Reshaping a nanobody against a bacterial DUF6378 protein

The surface this nanobody covers is formed mostly by helices, with a few loop residues among them. It belongs to a bacterial DUF6378 domain-containing protein, of which the sequence here may be one domain. All structures and binding effects below are computed predictions, not laboratory measurements.

Target: MTNKRAECLDKAKECVCQSRESDHGSPEDSFKTIASLWTGYLDKTVTPTDVCMMMALLKVARVKTGHGKDDSFIDLAGYAACGMEVNRRADRLEQIQEIAEVSYE

Starting nanobody: ELQLVESGGGLVQAGGSLTVSCAASGDISGILSWGWSRQAPGKERELVAEIILGRRIKYADTVKGRFTISRDNAKNTLYLQMNSLKPEDTAMYYCAARQFKKFYASEHWGQGTQVTVSG

Modelled complex:
């Protein structure tokens, strides 16, 4: 209906801006949750931005191997959008303070 | 959709032991953590034990050394072995999992199984 670039961005927008966020929370909340779990697992600080970038790299790898071609590009665009949202100056400072408080106690 | 069903609750005397089970069915992919929480009447729900990313185990301080969490991957079943039970352990025990599908994490809860410790 439109060119492939527009299709990709439209589909990525649908995935990350779904109205059912009230049922499942926002992608931002989800990436905070994953970052917390990965931090606990690795004993190394993982930020929500790190999660988004690592998932983006997974999609780059899938394109290289030929699996899920269109889906991989759509998902890559989605993780970039989520990354932009979670990669705020205030969010990074807040994460550092929250981790320090948990470690102190 | 991921579904969790607990079983094995019951009445037990203080000092006794009990094992509760949680069977997972449906879409079991993408589980980030799987564990047990409990809620006594009039109290807030508290985490009891959790397996994170299939490897890291976390226990509440109040149950360390007495409770053991484990899973059987072949049966998609999570267990909580509870030893040296105290009346304070009386609660509804809930199985819960956090699941991630692409851009969204969600929590899934069972209906709970009652554990009552008398004495």
């Amino acid at each position: 209906m439109t060119n492939k670039r527009a299709e990709c961005l439209d589909k990525a927008k649908e995935c990350v801006c779904q109205s059912r966020e009230s049922d499942h929370g926002s992608p931002e909340d989800s990436f905070k949750t994953i970052a917390s779990l990965w931090t606990g697992y690795l004993d190394k600080t993982v930020t929500p931005t790190d999660v988004c970038m690592m998932m983006a790299l997974l999609k780059v790898a899938r394109v290289k191997t030929g699996h899920g071609k269109d889906d991989s590009f759509i998902d890559l665009a989605g993780y970039a959008a989520c990354g932009m949202e979670v990669n705020r100056r205030a969010d990074r400072l807040e994460q550092i303070q929250e981790i320090a408080e948990v470690s102190y106690e | 959709e991921l579904q969790l069903v607990e079983s094995g609750g019951g009445l037990v005397q203080a000092g006794g032991s009990l094992t509760v089970s949680c069977a997972a069915s449906g879409d079991i992919s993408g589980i980030l953590s799987w564990g047990w929480s409990r809620q006594a009447p009039g109290k807030e729900r508290e985490l009891v034990a959790e397996i994170i990313l299939g490897r890291r185990i976390k226990y509440a301080d109040t149950v360390k050394g007495r409770f053991t969490i484990s899973r059987d991957n072949a049966k998609n079943t999570l267990y909580l072995q509870m030893n040296s039970l105290k009346p304070e352990d009386t609660a509804m025990y809930y199985c819960a999992a956090r699941q991630f599908k692409k851009f969204y994490a969600s929590e899934h809860w069972g209906q709970g199984t009652q554990v009552t410790v008398s004495g």

Residues are numbered sequentially along each chain, not by an antibody scheme. Each mutant is made from, and compared with, the best design so far, called the template. Only a mutant that improves on the template replaces it. The starting design has no reliably predicted placement on the target.

The binder is altered by A105V and E107H in CDR3, and its predicted grip tightens greatly. A defined complex appears, with Val105 against target Ser30 and Ile34 and its backbone hydrogen-bonded to Ser30. His107 makes no lasting contact, so valine's added nonpolar surface is the likelier cause, though it is not tested alone. Both edits enter the template.

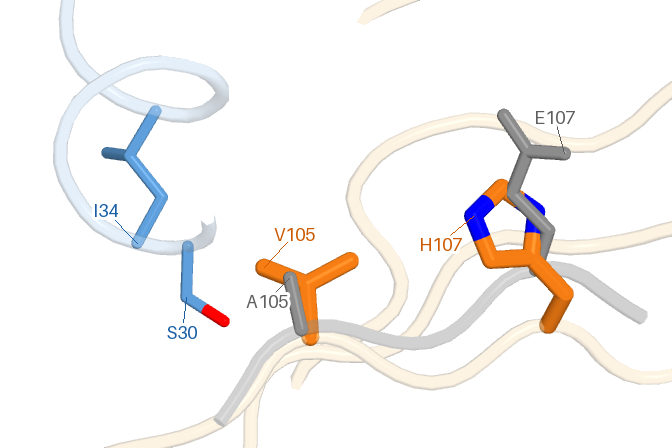
A105V and E107H with target Ser30 and Ile34, showing old side chains in gray, new ones in orange and target residues in blue. The close-ups each come from a single predicted structure, whose polar contacts are dashed; the text counts only contacts that most of the models share.

As a result of R56F in CDR2 and F103I and H107S in CDR3, predicted affinity is lost. Binder Phe103 lies among target Cys15, Val16, Pro27, Asp75, Gly78 and Tyr79. Isoleucine trades Cys15, Asp75 and Gly78 for Phe31 and Cys82, and may fit less well than a flat ring. Next door, binder Lys102 stops packing against target Asp75, and binder Tyr104 loses its hydrogen bond to the backbone of target Cys15. Phe56 settles against target Tyr41, while position 107 still makes no stable contact.

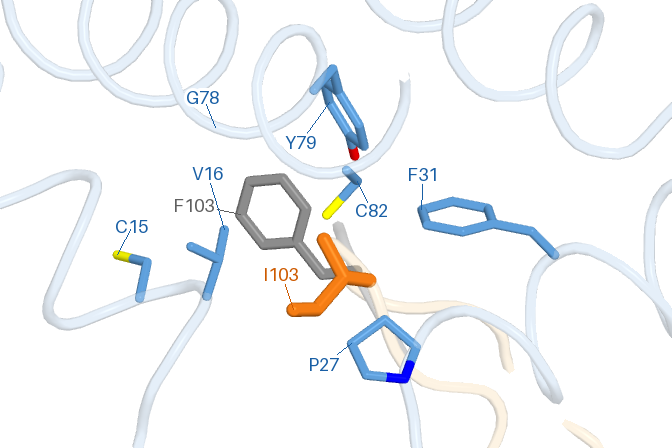
F103I among target Cys15, Val16, Phe31, Gly78 and Tyr79.

Making R56K in CDR2 and R98I and Y104W in CDR3 strengthens modelled binding. Where Arg56 only grazes the target, Lys56 forms a salt bridge with target Asp43, hydrogen-bonds to the Gly40 backbone and rests on Tyr41. Ile98 keeps arginine's contact with target Leu37 and adds Thr33. The larger ring of Trp104 extends to target Val16, Ser19 and Arg20. Any of these may contribute, and all three edits are carried forward.

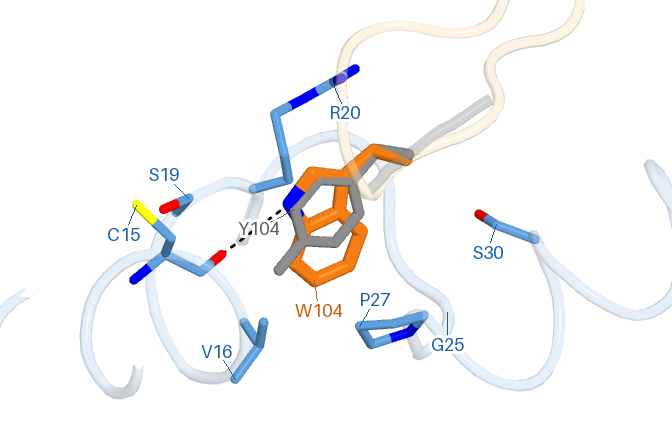
Y104W beside target Cys15, Val16, Ser19, Arg20 and Pro27.

The mutant with I28L in CDR1 and K101H in CDR3 is predicted to outbind the template. Neither position holds a target contact before or after. Binder Trp104 loses its contact with target Ser26 and its hydrogen bond to Cys15, bonding instead to the Gly25 backbone. The contacts do not explain the gain. This mutant becomes the template.

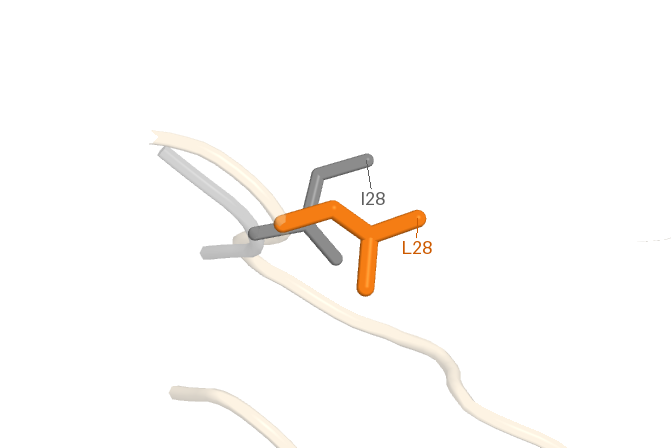
I28L, with no target residue near enough to draw.

With I98V, F103I and W104Y, all in CDR3, the binder falls below the template in computed binding. The shorter Val98 loses target Thr33, and Ile103 again leaves Cys15, Asp75 and Gly78. Binder Tyr104 lacks tryptophan's reach to target Cys15, Val16 and Arg20. Every edit shrinks a contacting side chain, so poorer packing at one or more of these positions is a plausible cause.

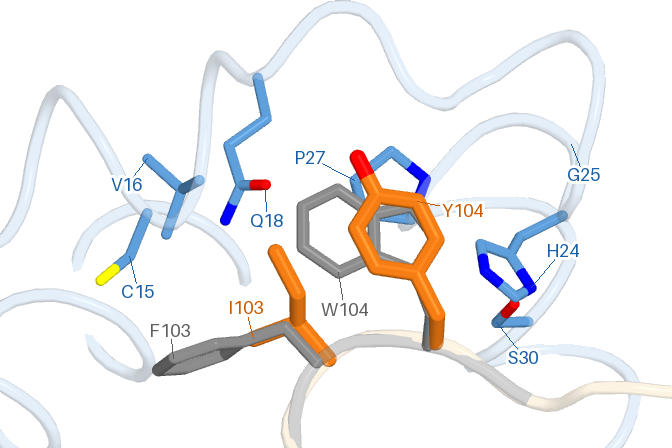
W104Y and F103I near target Cys15, Val16, His24, Gly25 and Pro27.

The edits S33R in CDR1, K56N in CDR2 and F103W in CDR3 loosen the predicted grip sharply. No dependable complex emerges, so only the old contacts offer clues. Arginine may be too large where binder Ser33 meets target Leu37, asparagine cannot form the salt bridge to target Asp43, and tryptophan may overfill the site of binder Phe103.

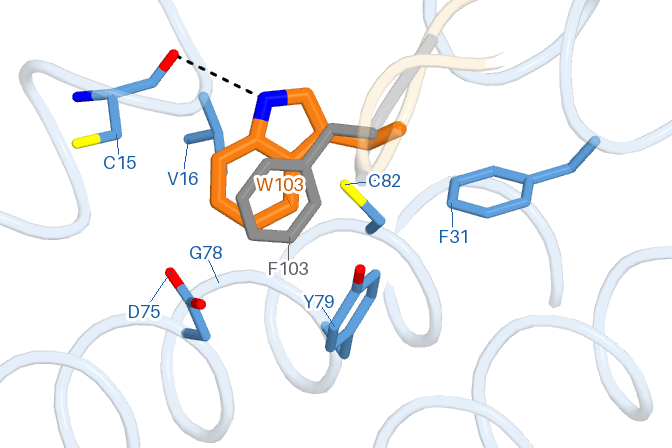
F103W among target Cys15, Val16, Asp75, Gly78 and Tyr79.

Through K102M and F103L in CDR3, much of the expected affinity is lost. Met102 keeps the backbone hydrogen bond to target Tyr79 but, being uncharged, forfeits lysine's salt bridge with Asp75. Leu103 retains target Cys15, Val16 and Tyr79 while losing Asp75 and Gly78. Both positions thus let go of Asp75, which may account for the large drop.

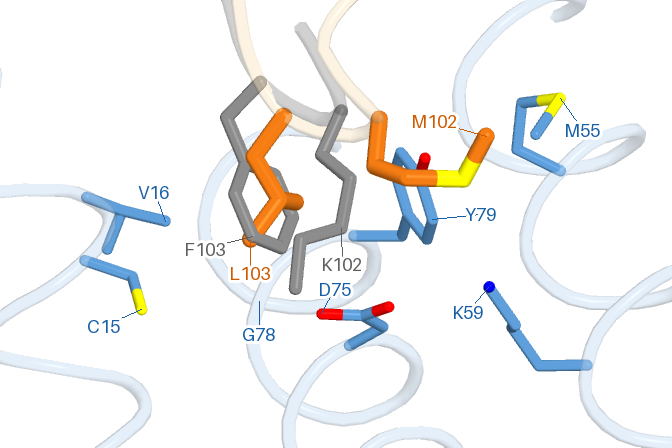
F103L and K102M near target Cys15, Val16, Asp75 and Tyr79.

Introducing R55I in CDR2 and W104F in CDR3 leaves predicted binding about as it is. Ile55 leans on target Tyr41, which arginine only brushes, while Phe104 keeps just target His24 from tryptophan's broad patch. A gain may offset a loss, or both changes may matter little. The template is retained.

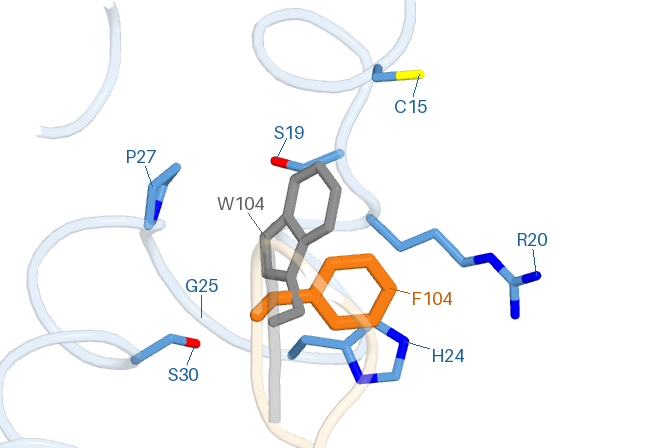
W104F beside target Cys15, Arg20, His24, Gly25 and Pro27.

The mutant with I52L in CDR2 and V105I in CDR3 roughly matches the template in modelled binding. Ile105 keeps valine's contacts and adds a backbone hydrogen bond to target His24. Leu52 stays on target Gly40 and Tyr41 but loses Leu37. These similar aliphatic side chains seem tolerated, but neither is adopted.

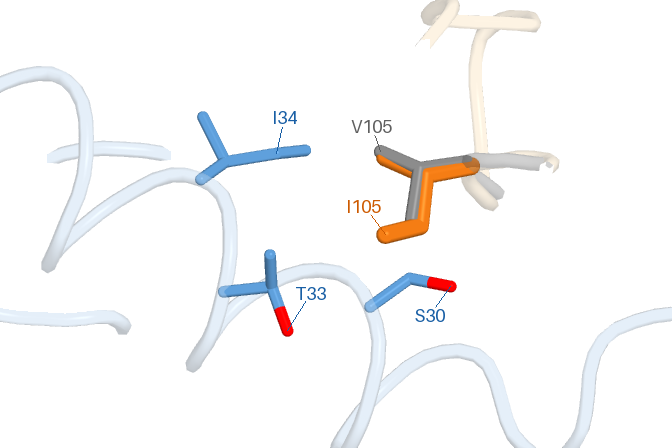
V105I against target Ser30, Thr33 and Ile34.

The set S33D, E50R and V105E, one edit in each CDR, stands far below the template in predicted binding, and the complex can no longer be modelled reliably. In the template, binder Ser33 and Val105 lie on target Leu37 and Ile34 respectively, where burying a carboxylate would probably be costly. E50R also reverses a charge near Leu37, so the loss cannot be assigned to one edit.

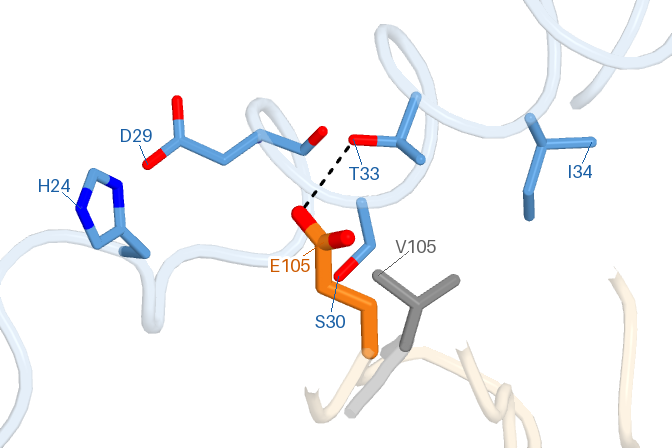
V105E near target His24, Asp29, Ser30, Thr33 and Ile34.

The binder is altered by I57K in CDR2 and F100L and W104Y in CDR3, and its computed grip stays much as it was. Position 57 has no persistent contact with the target in either form. Leu100 covers target Ile34 and Met55 just as phenylalanine does, suggesting that this nonpolar patch needs a hydrophobic side chain but not necessarily a ring. Binder Tyr104 keeps only target Arg20 and His24, apparently at little cost. The template is unchanged.

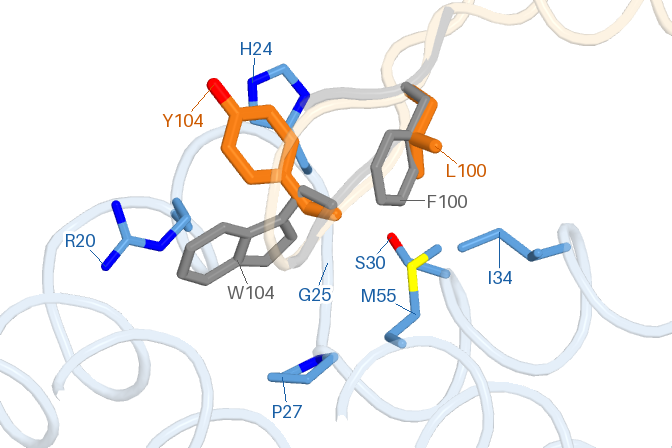
W104Y and F100L near target Arg20, His24, Ile34 and Met55.

As a result of K56D and Y59D in CDR2, predicted affinity drops. Asp56 still touches target Tyr41 but loses the Gly40 hydrogen bond and the salt bridge to Asp43, which it would be expected to repel. Binder Ile52 also comes away from target Gly40. Position 59 has no lasting contact in either form, making the charge reversal at 56 the likelier cause.

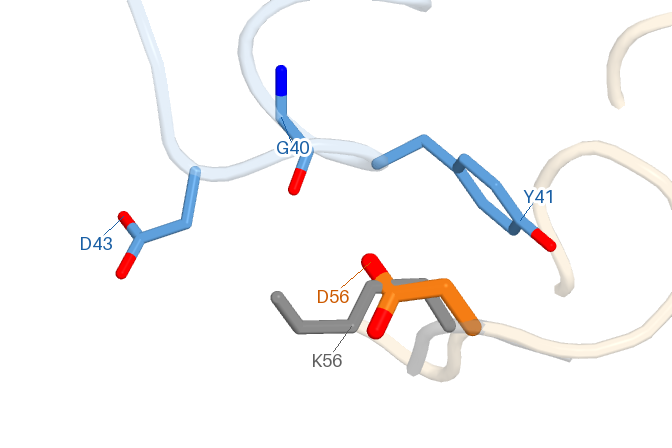
K56D beside target Gly40, Tyr41 and Asp43.

Placing S33P in CDR1, L53I in CDR2 and F103M in CDR3 greatly weakens modelled binding, and leaves no trustworthy complex to inspect. Proline removes a backbone amide hydrogen and may distort the binder where Ser33 meets target Leu37. Isoleucine branches closer to the backbone than Leu53, which rests on target Tyr41, and flexible methionine lacks the flat face of Phe103. Every mutant so far that changes binder position 33 or 103 fares badly, though always with other edits present.

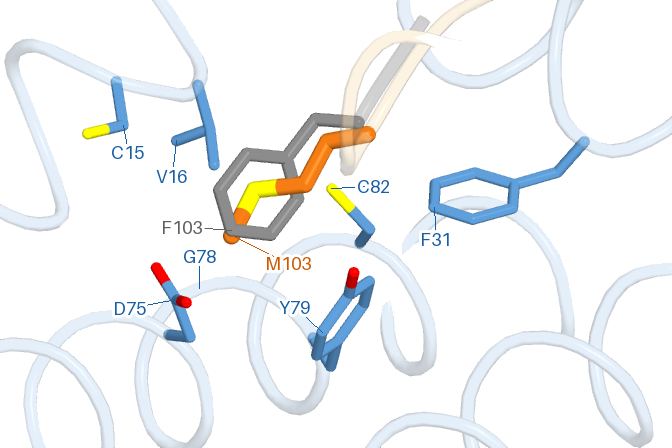
F103M among target Cys15, Val16, Asp75, Gly78 and Tyr79.

The binder with F100V and F103I in CDR3 is predicted to underperform the template by a wide margin. Val100 loses target Met55 and only skims Ile34. Since leucine keeps both contacts, valine is probably too short. Ile103 gains a backbone hydrogen bond to target Ser30 but once more gives up Cys15, Asp75 and Gly78. The fall is steeper than in the other F103I mutants, which hints that lost reach at position 100 adds to the damage.

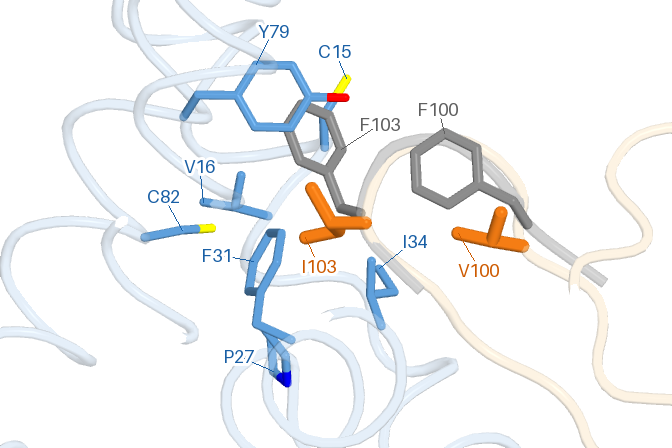
F103I and F100V near target Val16, Phe31, Ile34, Tyr79 and Cys82.

With W34M in CDR1 and W104Y in CDR3, the mutant stands about level with the template in computed binding. Neither side chain at binder position 34 stays in touch with the target, though neighboring Ser33 loses target Leu37. Binder Tyr104 again holds only target Arg20 and His24. Smaller aromatic rings repeatedly seem acceptable here, so the earlier loss with I98V, F103I and W104Y more likely comes from the first two edits. Neither W34M nor W104Y is kept.

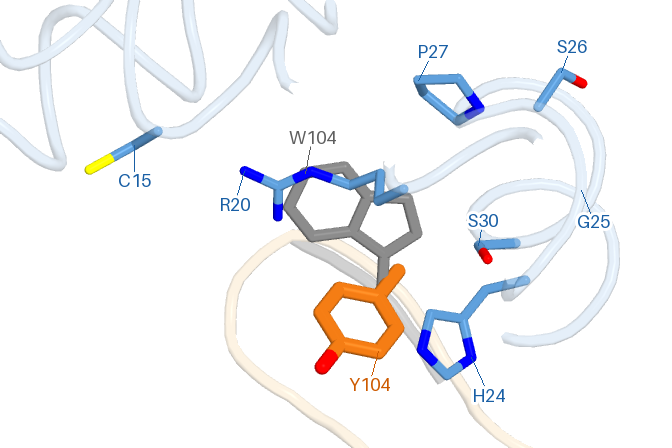
W104Y beside target Cys15, Arg20, His24, Gly25 and Pro27.

The binder receives E50V and Y59H in CDR2, and its predicted hold on the target is essentially unchanged. Where Glu50 only grazes target Leu37, Val50 lies against the target's own Tyr104, near its C-terminus, and His59 brushes target Glu105. Meanwhile binder Lys56 loses its hydrogen bond to target Gly40. Reaching the end of the target chain brings no evident net benefit, and the template stays.

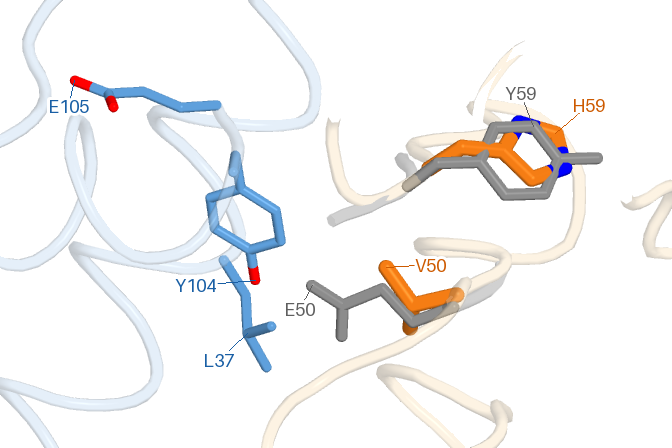
E50V and Y59H with target Leu37, Tyr104 and Glu105.

Through K56Y and K58Y in CDR2, expected affinity is lost. Both lysines form salt bridges with target Asp43, and neutral tyrosine can replace neither. Tyr56 keeps target Tyr41 but not the Gly40 hydrogen bond, while Tyr58 leaves Gly40 and makes only glancing contact with target Tyr104. Together with the K56D mutant, this suggests that positive charge facing Asp43 is worth more than added aromatic surface.

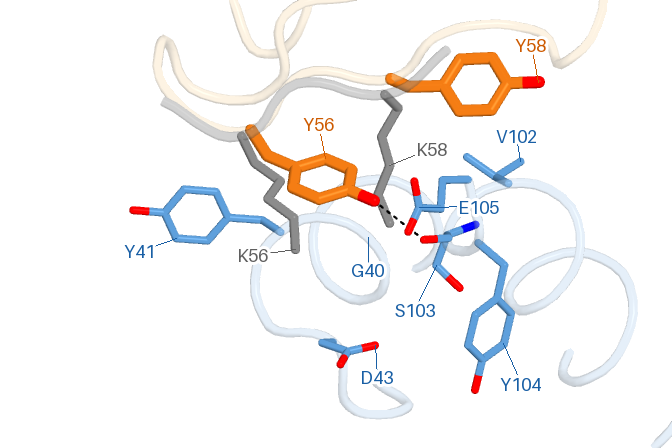
K56Y and K58Y near target Gly40, Tyr41, Asp43 and Tyr104.

The best design overall is the template carrying I28L, R56K, R98I, K101H, Y104W, A105V and E107H. It is predicted to bind far better than the starting nanobody, and its interface is modelled with confidence.

Final nanobody: ELQLVESGGGLVQAGGSLTVSCAASGDLSGILSWGWSRQAPGKERELVAEIILGRKIKYADTVKGRFTISRDNAKNTLYLQMNSLKPEDTAMYYCAAIQFHKFWVSHHWGQGTQVTVSG

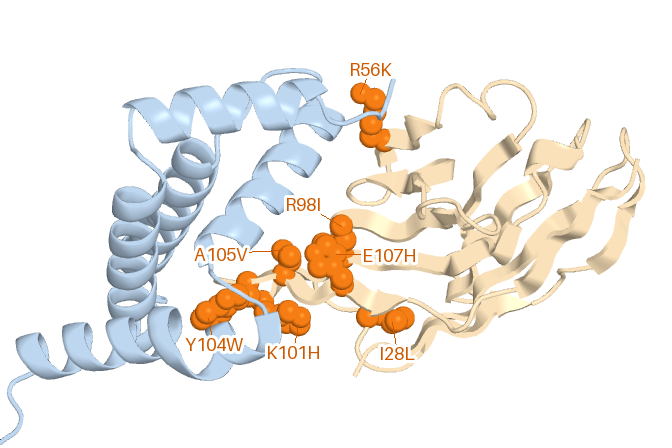
The whole final complex, with the target in pale blue, the binder in pale orange and the side chains that differ from the start as orange spheres.

The predictions favor a binder whose CDR3 carries most of the interface. They favor phenylalanine at position 103, set among target Cys15, Val16, Asp75, Gly78 and Tyr79, with lysine at 102 to pair with Asp75. Along the target helix from Ser30 to Leu37 they favor nonpolar side chains: isoleucine at binder position 98, phenylalanine or leucine at 100, and valine or isoleucine at 105. Position 104 appears more forgiving, with tryptophan reaching furthest but tyrosine and phenylalanine also tolerated. In the other loops, the predictions favor a small serine at 33 against target Leu37, isoleucine or leucine at 52 against target Gly40 and Tyr41, and lysines at 56 and 58 facing target Asp43.

Because the edits come in groups, what to avoid is an inference. The predictions disfavor exchanging binder Phe103 for either an aliphatic side chain or a larger ring, shortening position 100 to valine, removing the positive charges that face target Asp43 and Asp75, putting a charge or a proline at 33, and putting an acid at 105.